# Substitutions in a minibinder against YhbY

The target is the ribosome assembly RNA-binding protein YhbY from Burkholderiales.

Target sequence: MAELSLTPRERRTLAARAHELKPVVLLGAAGLTDMVLREIDRALVAHQLVKVRVPDDDREQRTRIFTTVVEQLSAARVQSIGKTIVLFRPSPESEEKEERGGRSNARPDERLRSAKNRR

Starting binder sequence: MEYFKRRLRELYEENVRHFERLDVPAEMVARLVAFQMVRLVRELRRRARSEEERRFLEEFLREIMEFYRKNRHAPSKEAFLRKLRRFFEEFLGR

The two are predicted to dock like this:
Amino acid sequence: MAELSLTPRERRTLAARAHELKPVVLLGAAGLTDMVLREIDRALVAHQLVKVRVPDDDREQRTRIFTTVVEQLSAARVQSIGKTIVLFRPSPESEEKEERGGRSNARPDERLRSAKNRR
Amino acid sequence: MEYFKRRLRELYEENVRHFERLDVPAEMVARLVAFQMVRLVRELRRRARSEEERRFLEEFLREIMEFYRKNRHAPSKEAFLRKLRRFFEEFLGR
Repeated sequence: MAELSLTPRERRTLAARAHELKPVVLLGAAGLTDMVLREIDRALVAHQLVKVRVPDDDREQRTRIFTTVVEQLSAARVQSIGKTIVLFRPSPESEEKEERGGRSNARPDERLRSAKNRR
Repeated sequence: MEYFKRRLRELYEENVRHFERLDVPAEMVARLVAFQMVRLVRELRRRARSEEERRFLEEFLREIMEFYRKNRHAPSKEAFLRKLRRFFEEFLGR
């Protein structure tokens, strides 16, 4: 399964929105379990732009976890700072609409409008 | 055309192998399968060189999303995967 790609403009826009996010998922000592994957998936469904914290002090372990998460959930890596990663994934319906709504639709911001991050 | 069918089959097989091993609900599997298929169609459409290839991809997109909407609330992951296998066998002729 593949990570979702973002353009530099999309990444900057999403990173700006992510600045004030609180982590919605915190990985515990058991690490990346099926239950944690379900939790992150649900958060992406609800908010499309989410922050995940991995409190593991091992930098290589955190990198493996982040890589696994983005691949397993087909999410985009918006930014990674310390023990935190910001993920983005639009809905299948949103992707279908963009694909069917005309191929000349080159409005990157329309994909980003489905990323809901309200405080 | 054979390239497109191969790519769709490979992604389908990868997803079946992956989700068979996970303890996750049918709705999550359906969502991720649908999302990945839409994205693959987008990638393949950029490579389409004939009207036949474009029509094939448009038909696949329409049918996979109808399948997703109809089956996303399957009673179990296993039930969803059985229906998904049938969908691909029928669509790809195998």

All structures and outcomes here are computed predictions, untested by experiment.

## Design 1: H18K

Q: H18, in the binder's first helix, touches target M1 and hydrogen-bonds to target Q72. How does H18K change affinity?

A: It is predicted to raise it, and this design becomes the baseline. Lysine keeps those contacts and adds a hydrogen bond to the backbone of Q72, which its long, flexible side chain may reach more easily.

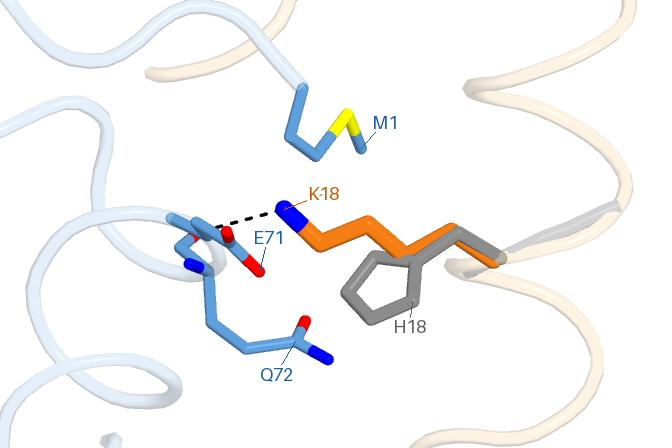
H18K with target M1, E71 and Q72, showing the old side chain in gray, the new one in orange and the target's residues in blue. These views use one predicted model apiece and draw its polar contacts as dashes; the text follows the consensus of the predictions, so the two can differ.

## Design 2: L22Y

Q: Binder loop residue L22 grazes target D34, L37 and Q72. Does the L22Y variant bind more tightly than the baseline?

A: No; predicted binding is weaker, so leucine stays. Tyrosine rests against target D34 and L37, but binder D23 loses its packing against D34. The ring may crowd the loop.

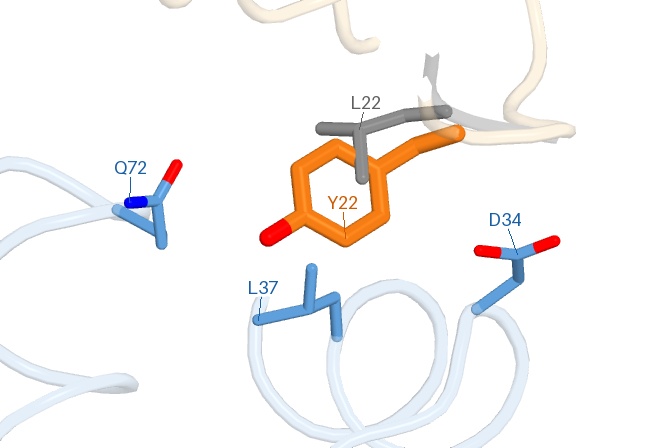
L22Y with target D34, L37 and Q72.

## Design 3: K18W

Q: Binder K18 touches target M1 and hydrogen-bonds to target Q72. Is binding better after K18W, or not?

A: It is predicted to be worse, and lysine stays. Tryptophan touches both residues but loses the hydrogen bonds, suggesting that polar reach matters more here than bulk.

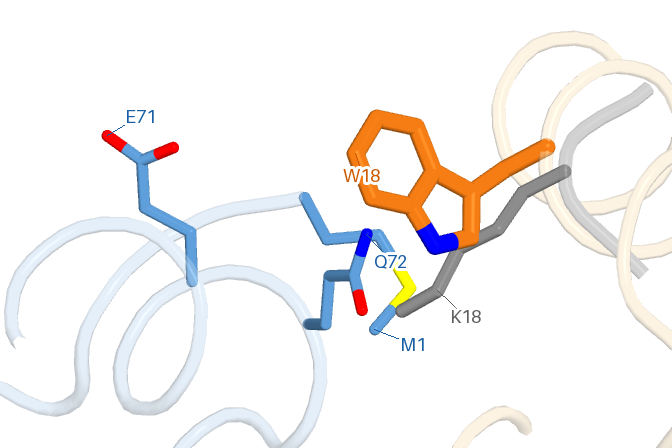
K18W with target M1, E71 and Q72.

## Design 4: P25S and L61F

Q: Binder P25, in the loop, lies against target R38, while binder L61, in helix 3, meets target E99. Would one anticipate weaker binding with P25S and L61F?

A: Yes, far weaker binding is predicted, and neither is kept. Serine only brushes R38, phenylalanine contacts target E96, E99 and R100, and binder K18 loses contacts with target Q72. Losing proline's rigidity may loosen the loop, but the substitutions' effects cannot be separated.

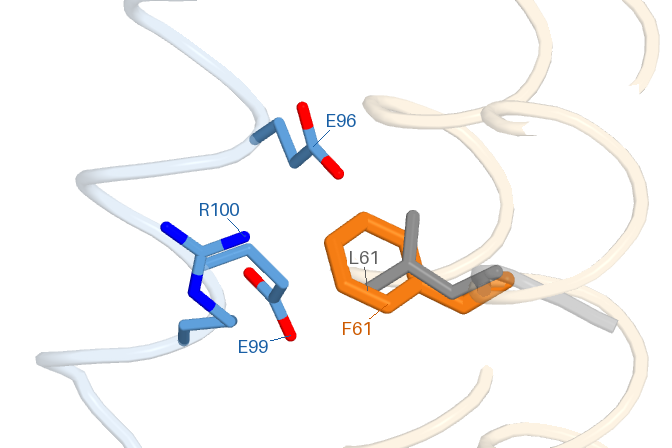
L61F with target E96, E99 and R100.

## Design 5: V24E and R46S

Q: Binder V24, in the loop, touches target R38; binder R46, in helix 2, has no lasting target contact. Is V24E with R46S a neutral change?

A: No, it is predicted to be highly detrimental, and the baseline stands. The binder cannot be placed reliably on the target, so there are no new contacts to interpret.

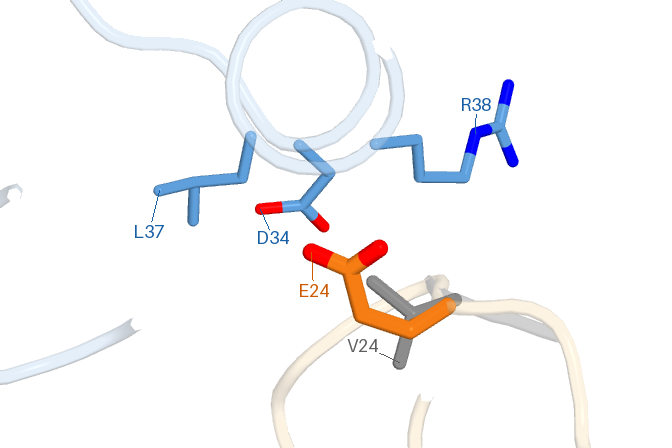
V24E, laid onto the earlier design's pose, with target D34, L37 and R38.

## Design 6: Q36H and M65K

Q: Binder Q36, in helix 2, skims target M1 and S74; binder M65, in helix 3, lies against target P92 and E96. How do Q36H and M65K change affinity?

A: They are predicted to lower it sharply, and both are dropped. The binder's placement is too uncertain to show why, and either substitution could be responsible.

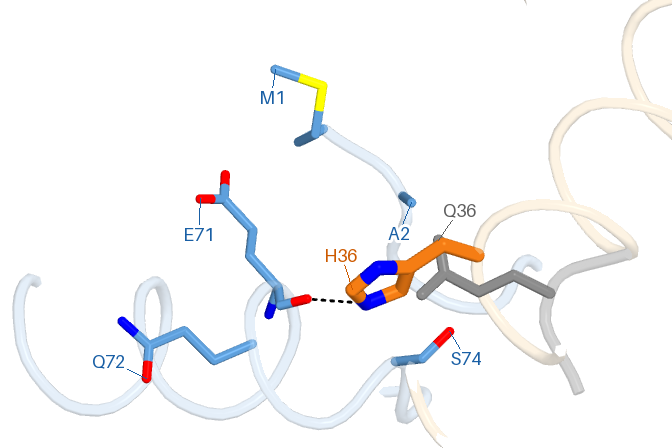
Q36H with target M1, A2, E71, Q72 and S74.

## Design 7: E14W

Q: Binder E14, in helix 1, touches target M1. Does the E14W variant bind more tightly than the baseline?

A: No, predicted binding is essentially unchanged, so glutamate stays. Tryptophan only grazes target A2, apparently finding little surface for its large ring.

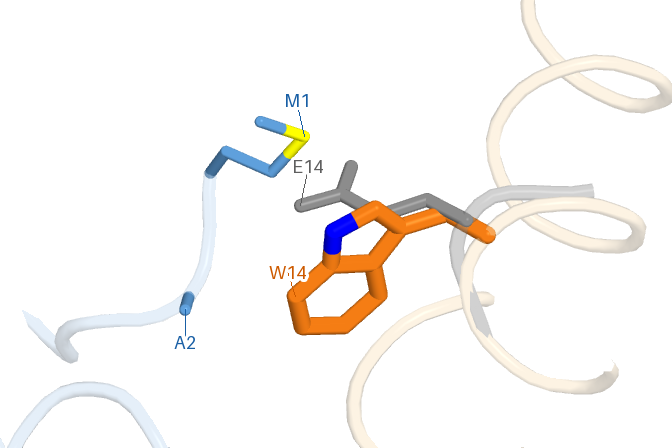
E14W with target M1 and A2.

## Design 8: R31N and R42Y

Q: In binder helix 2, R31 forms a salt bridge with target D41 and touches target V45 and P92, while R42 pairs with target E95 and E99. Is binding better after R31N and R42Y, or not?

A: It is predicted to be far worse, and both arginines stay. Asparagine still touches V45 and tyrosine E99, but their salt bridges are gone. Losing positive charge opposite these acidic residues is the likely cause, though each substitution's share is unknown.

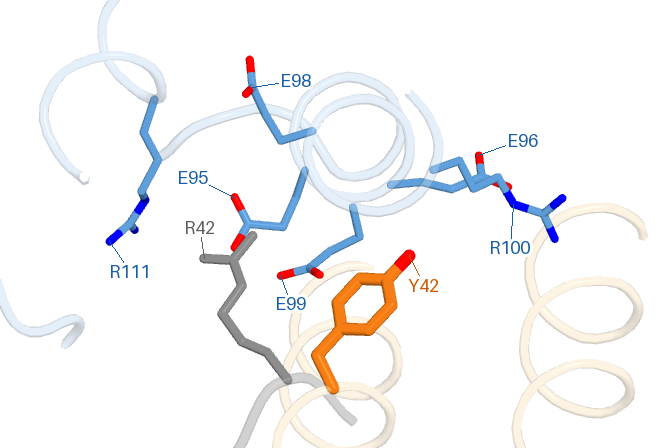
R42Y with nearby target residues, including E95, E98 and E99.

## Design 9: R46S

Q: Binder R46 has no stable partner on the target. Would one anticipate weaker binding with R46S alone?

A: No, comparable binding is predicted, and the baseline stands. Serine finds no partner either. This points to V24E as the problem in design 5, perhaps because it puts a negative charge near target D34.

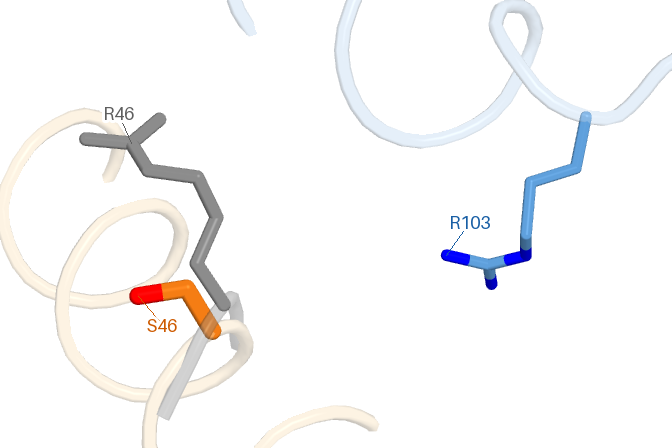
R46S with target R103.

## Design 10: M65L

Q: Binder M65 rests against target P92 and E96. Is M65L neutral for binding?

A: No, it is predicted to be detrimental, so methionine stays. Leucine keeps E96 but loses P92, and binder R69 loses its salt bridge to E96. The shorter, branched side chain probably cannot span this patch.

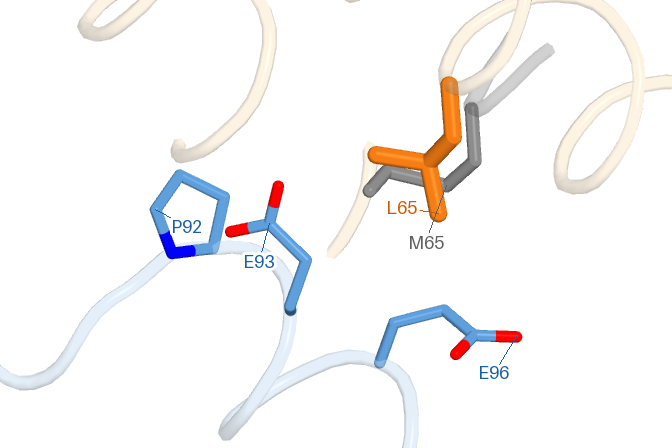
M65L with target P92, E93 and E96.

## Design 11: M37Y

Q: Binder M37, in helix 2, makes no consistent target contact. How does M37Y change affinity?

A: It is predicted to raise it, and M37Y joins the baseline. Tyrosine makes no consistent contact either, but its neighbours shift: binder F35 trades target L4 for S91, binder V38 meets target E96, and binder R39 hydrogen-bonds to the backbone of target S74. The effect seems indirect, and the contacts do not establish its cause.

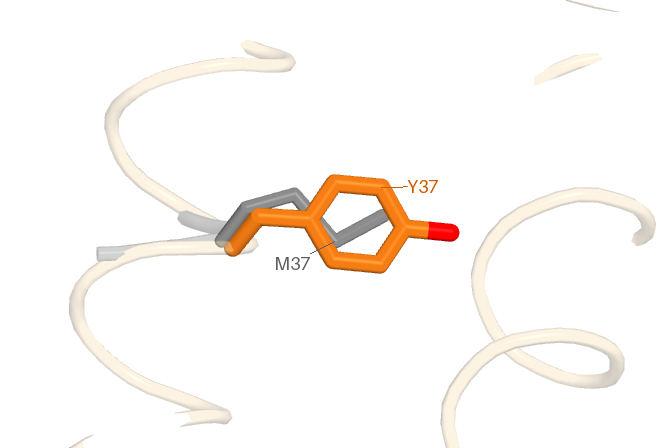
M37Y, with no target residue close enough to be drawn.

## Design 12: M65L

Q: With Y37 in place, binder M65 still touches target P92 and E96. Does the M65L variant bind more tightly than this baseline?

A: No; predicted binding is weaker, and methionine stays. Leucine again loses P92, which strengthens the inference that methionine's reach matters.

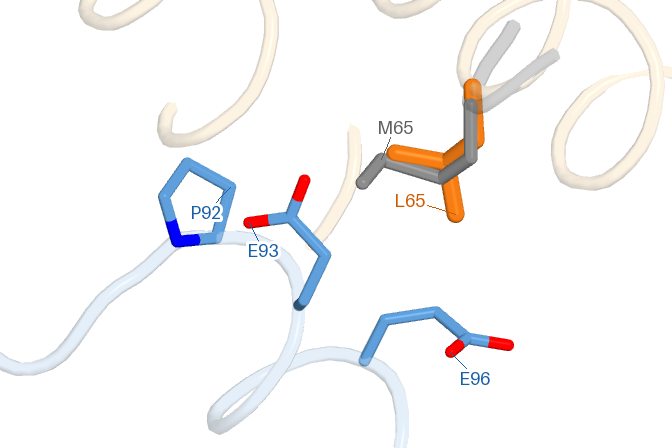
M65L with target P92, E93 and E96.

## Design 13: N15L and R39F

Q: Binder N15, in helix 1, has no lasting target contact. Binder R39, in helix 2, touches target L4, hydrogen-bonds to the target backbone at A2 and S74, and forms a salt bridge with target E95. Is binding better after N15L and R39F, or not?

A: Better, by prediction, and both enter the baseline. Leucine meets target M1, while phenylalanine gives up the polar bonds to nestle against target A2, E3, L4 and S74. Binder E14 and Q36 gain hydrogen bonds to the target backbone at M1 and A2, respectively. Nonpolar packing may help seat the target's N-terminus, though neither substitution can be credited alone.

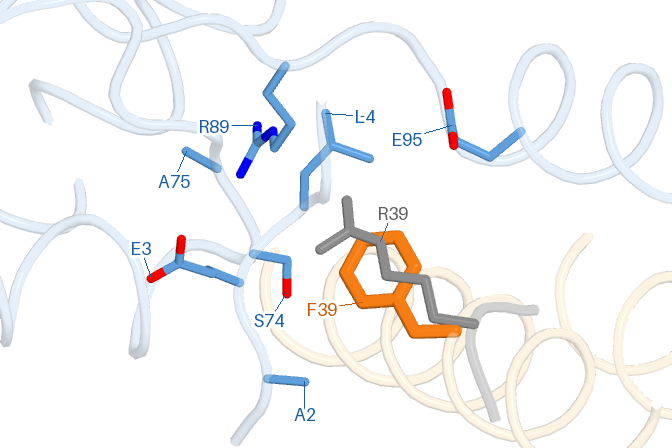
R39F with nearby target residues, including A2, E3, L4, S74 and E95.

## Design 14: R31K

Q: Binder R31 pairs with target D41, touches target V45 and P92, and sits near the like charge of target R89. Would one anticipate weaker binding with R31K?

A: No, comparable binding is expected, and arginine stays. Lysine preserves the salt bridge and packing and also touches R89, suggesting that either positive side chain serves.

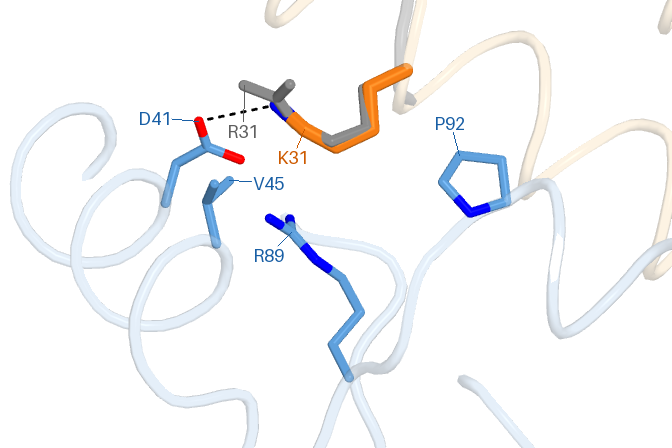
R31K with target D41, V45, R89 and P92.

## Design 15: F35Y

Q: Binder F35, in helix 2, lies against target S74, R89 through P92, and E95. Is F35Y neutral for binding?

A: Yes, it is predicted to be neutral, and phenylalanine stays. Tyrosine keeps that packing and hydrogen-bonds to target R89 and the backbone of target P90. The cost of burying its hydroxyl, or contacts lost by binder V38 and R42, may offset the gain.

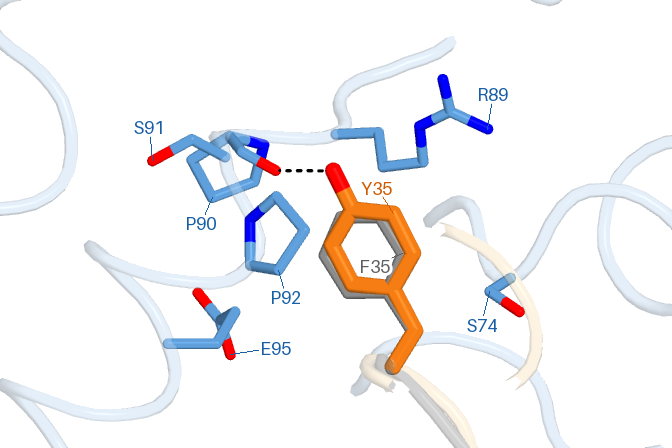
F35Y with target S74, R89, P90, S91, P92 and E95.

## Design 16: L22A and F39W

Q: Binder L22 lightly touches target D34 and Q72, while binder F39 contacts target A2, E3, L4 and S74. How do L22A and F39W change affinity?

A: They are predicted to lower it greatly, and neither is kept. Alanine brushes only D34; tryptophan retains the packing and hydrogen-bonds to target E95, whose backbone loses its bond to binder R42. These modest shifts do not explain so large a drop or show which substitution causes it.

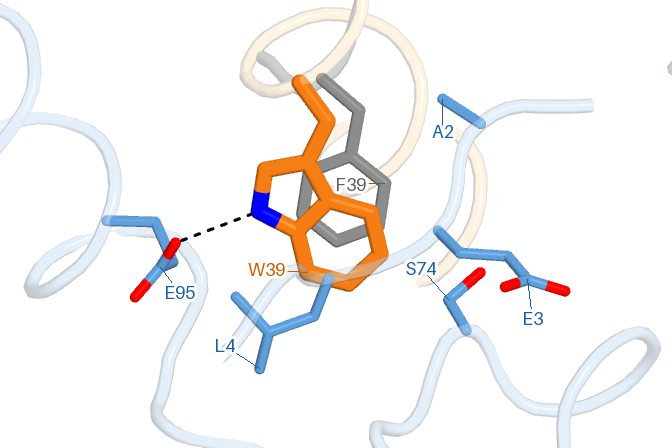
F39W with target A2, E3, L4, S74 and E95.

## The final design

Design 13, carrying N15L, H18K, M37Y and R39F, is the best overall and is predicted to bind far better than the start.

Final binder sequence: MEYFKRRLRELYEELVRKFERLDVPAEMVARLVAFQYVFLVRELRRRARSEEERRFLEEFLREIMEFYRKNRHAPSKEAFLRKLRRFFEEFLGR

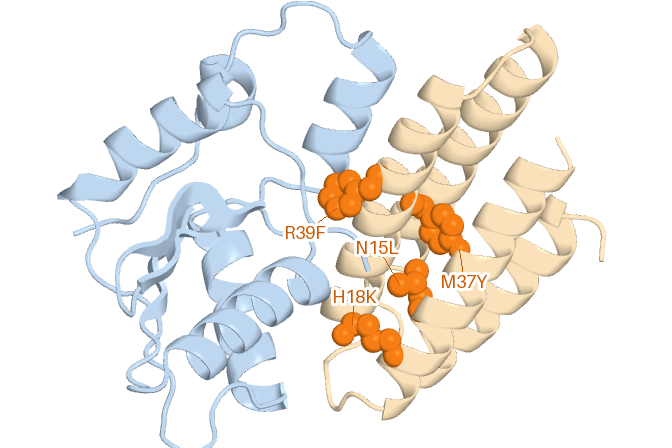
The final complex, with the target pale blue, the binder pale orange and side chains that differ from the start as orange spheres.

## What this target wants from a binder

Around the target's N-terminus, the predictions favor nonpolar binder residues L15 and F39 together. They prefer lysine to histidine or tryptophan at binder position 18, although its hydrogen bonds to target Q72 do not persist in the final model.

Binder helix 2 carries much of the interface. The favored pattern is arginine or lysine at 31 facing target D41, phenylalanine or tyrosine at 35 against the target's R89–P92 stretch, and arginines at 42 and 45 facing the acidic patch around target E95 and E99. Tyrosine at binder position 37 appears to help indirectly. In helix 3, methionine at 65 is favored, probably for its reach to target P92.

The predictions argue against tyrosine at binder position 22, leucine at 65, removing the charges at 31 and 42 together, and probably glutamate at 24. They also disfavor the pairs P25S with L61F, Q36H with M65K, and L22A with F39W.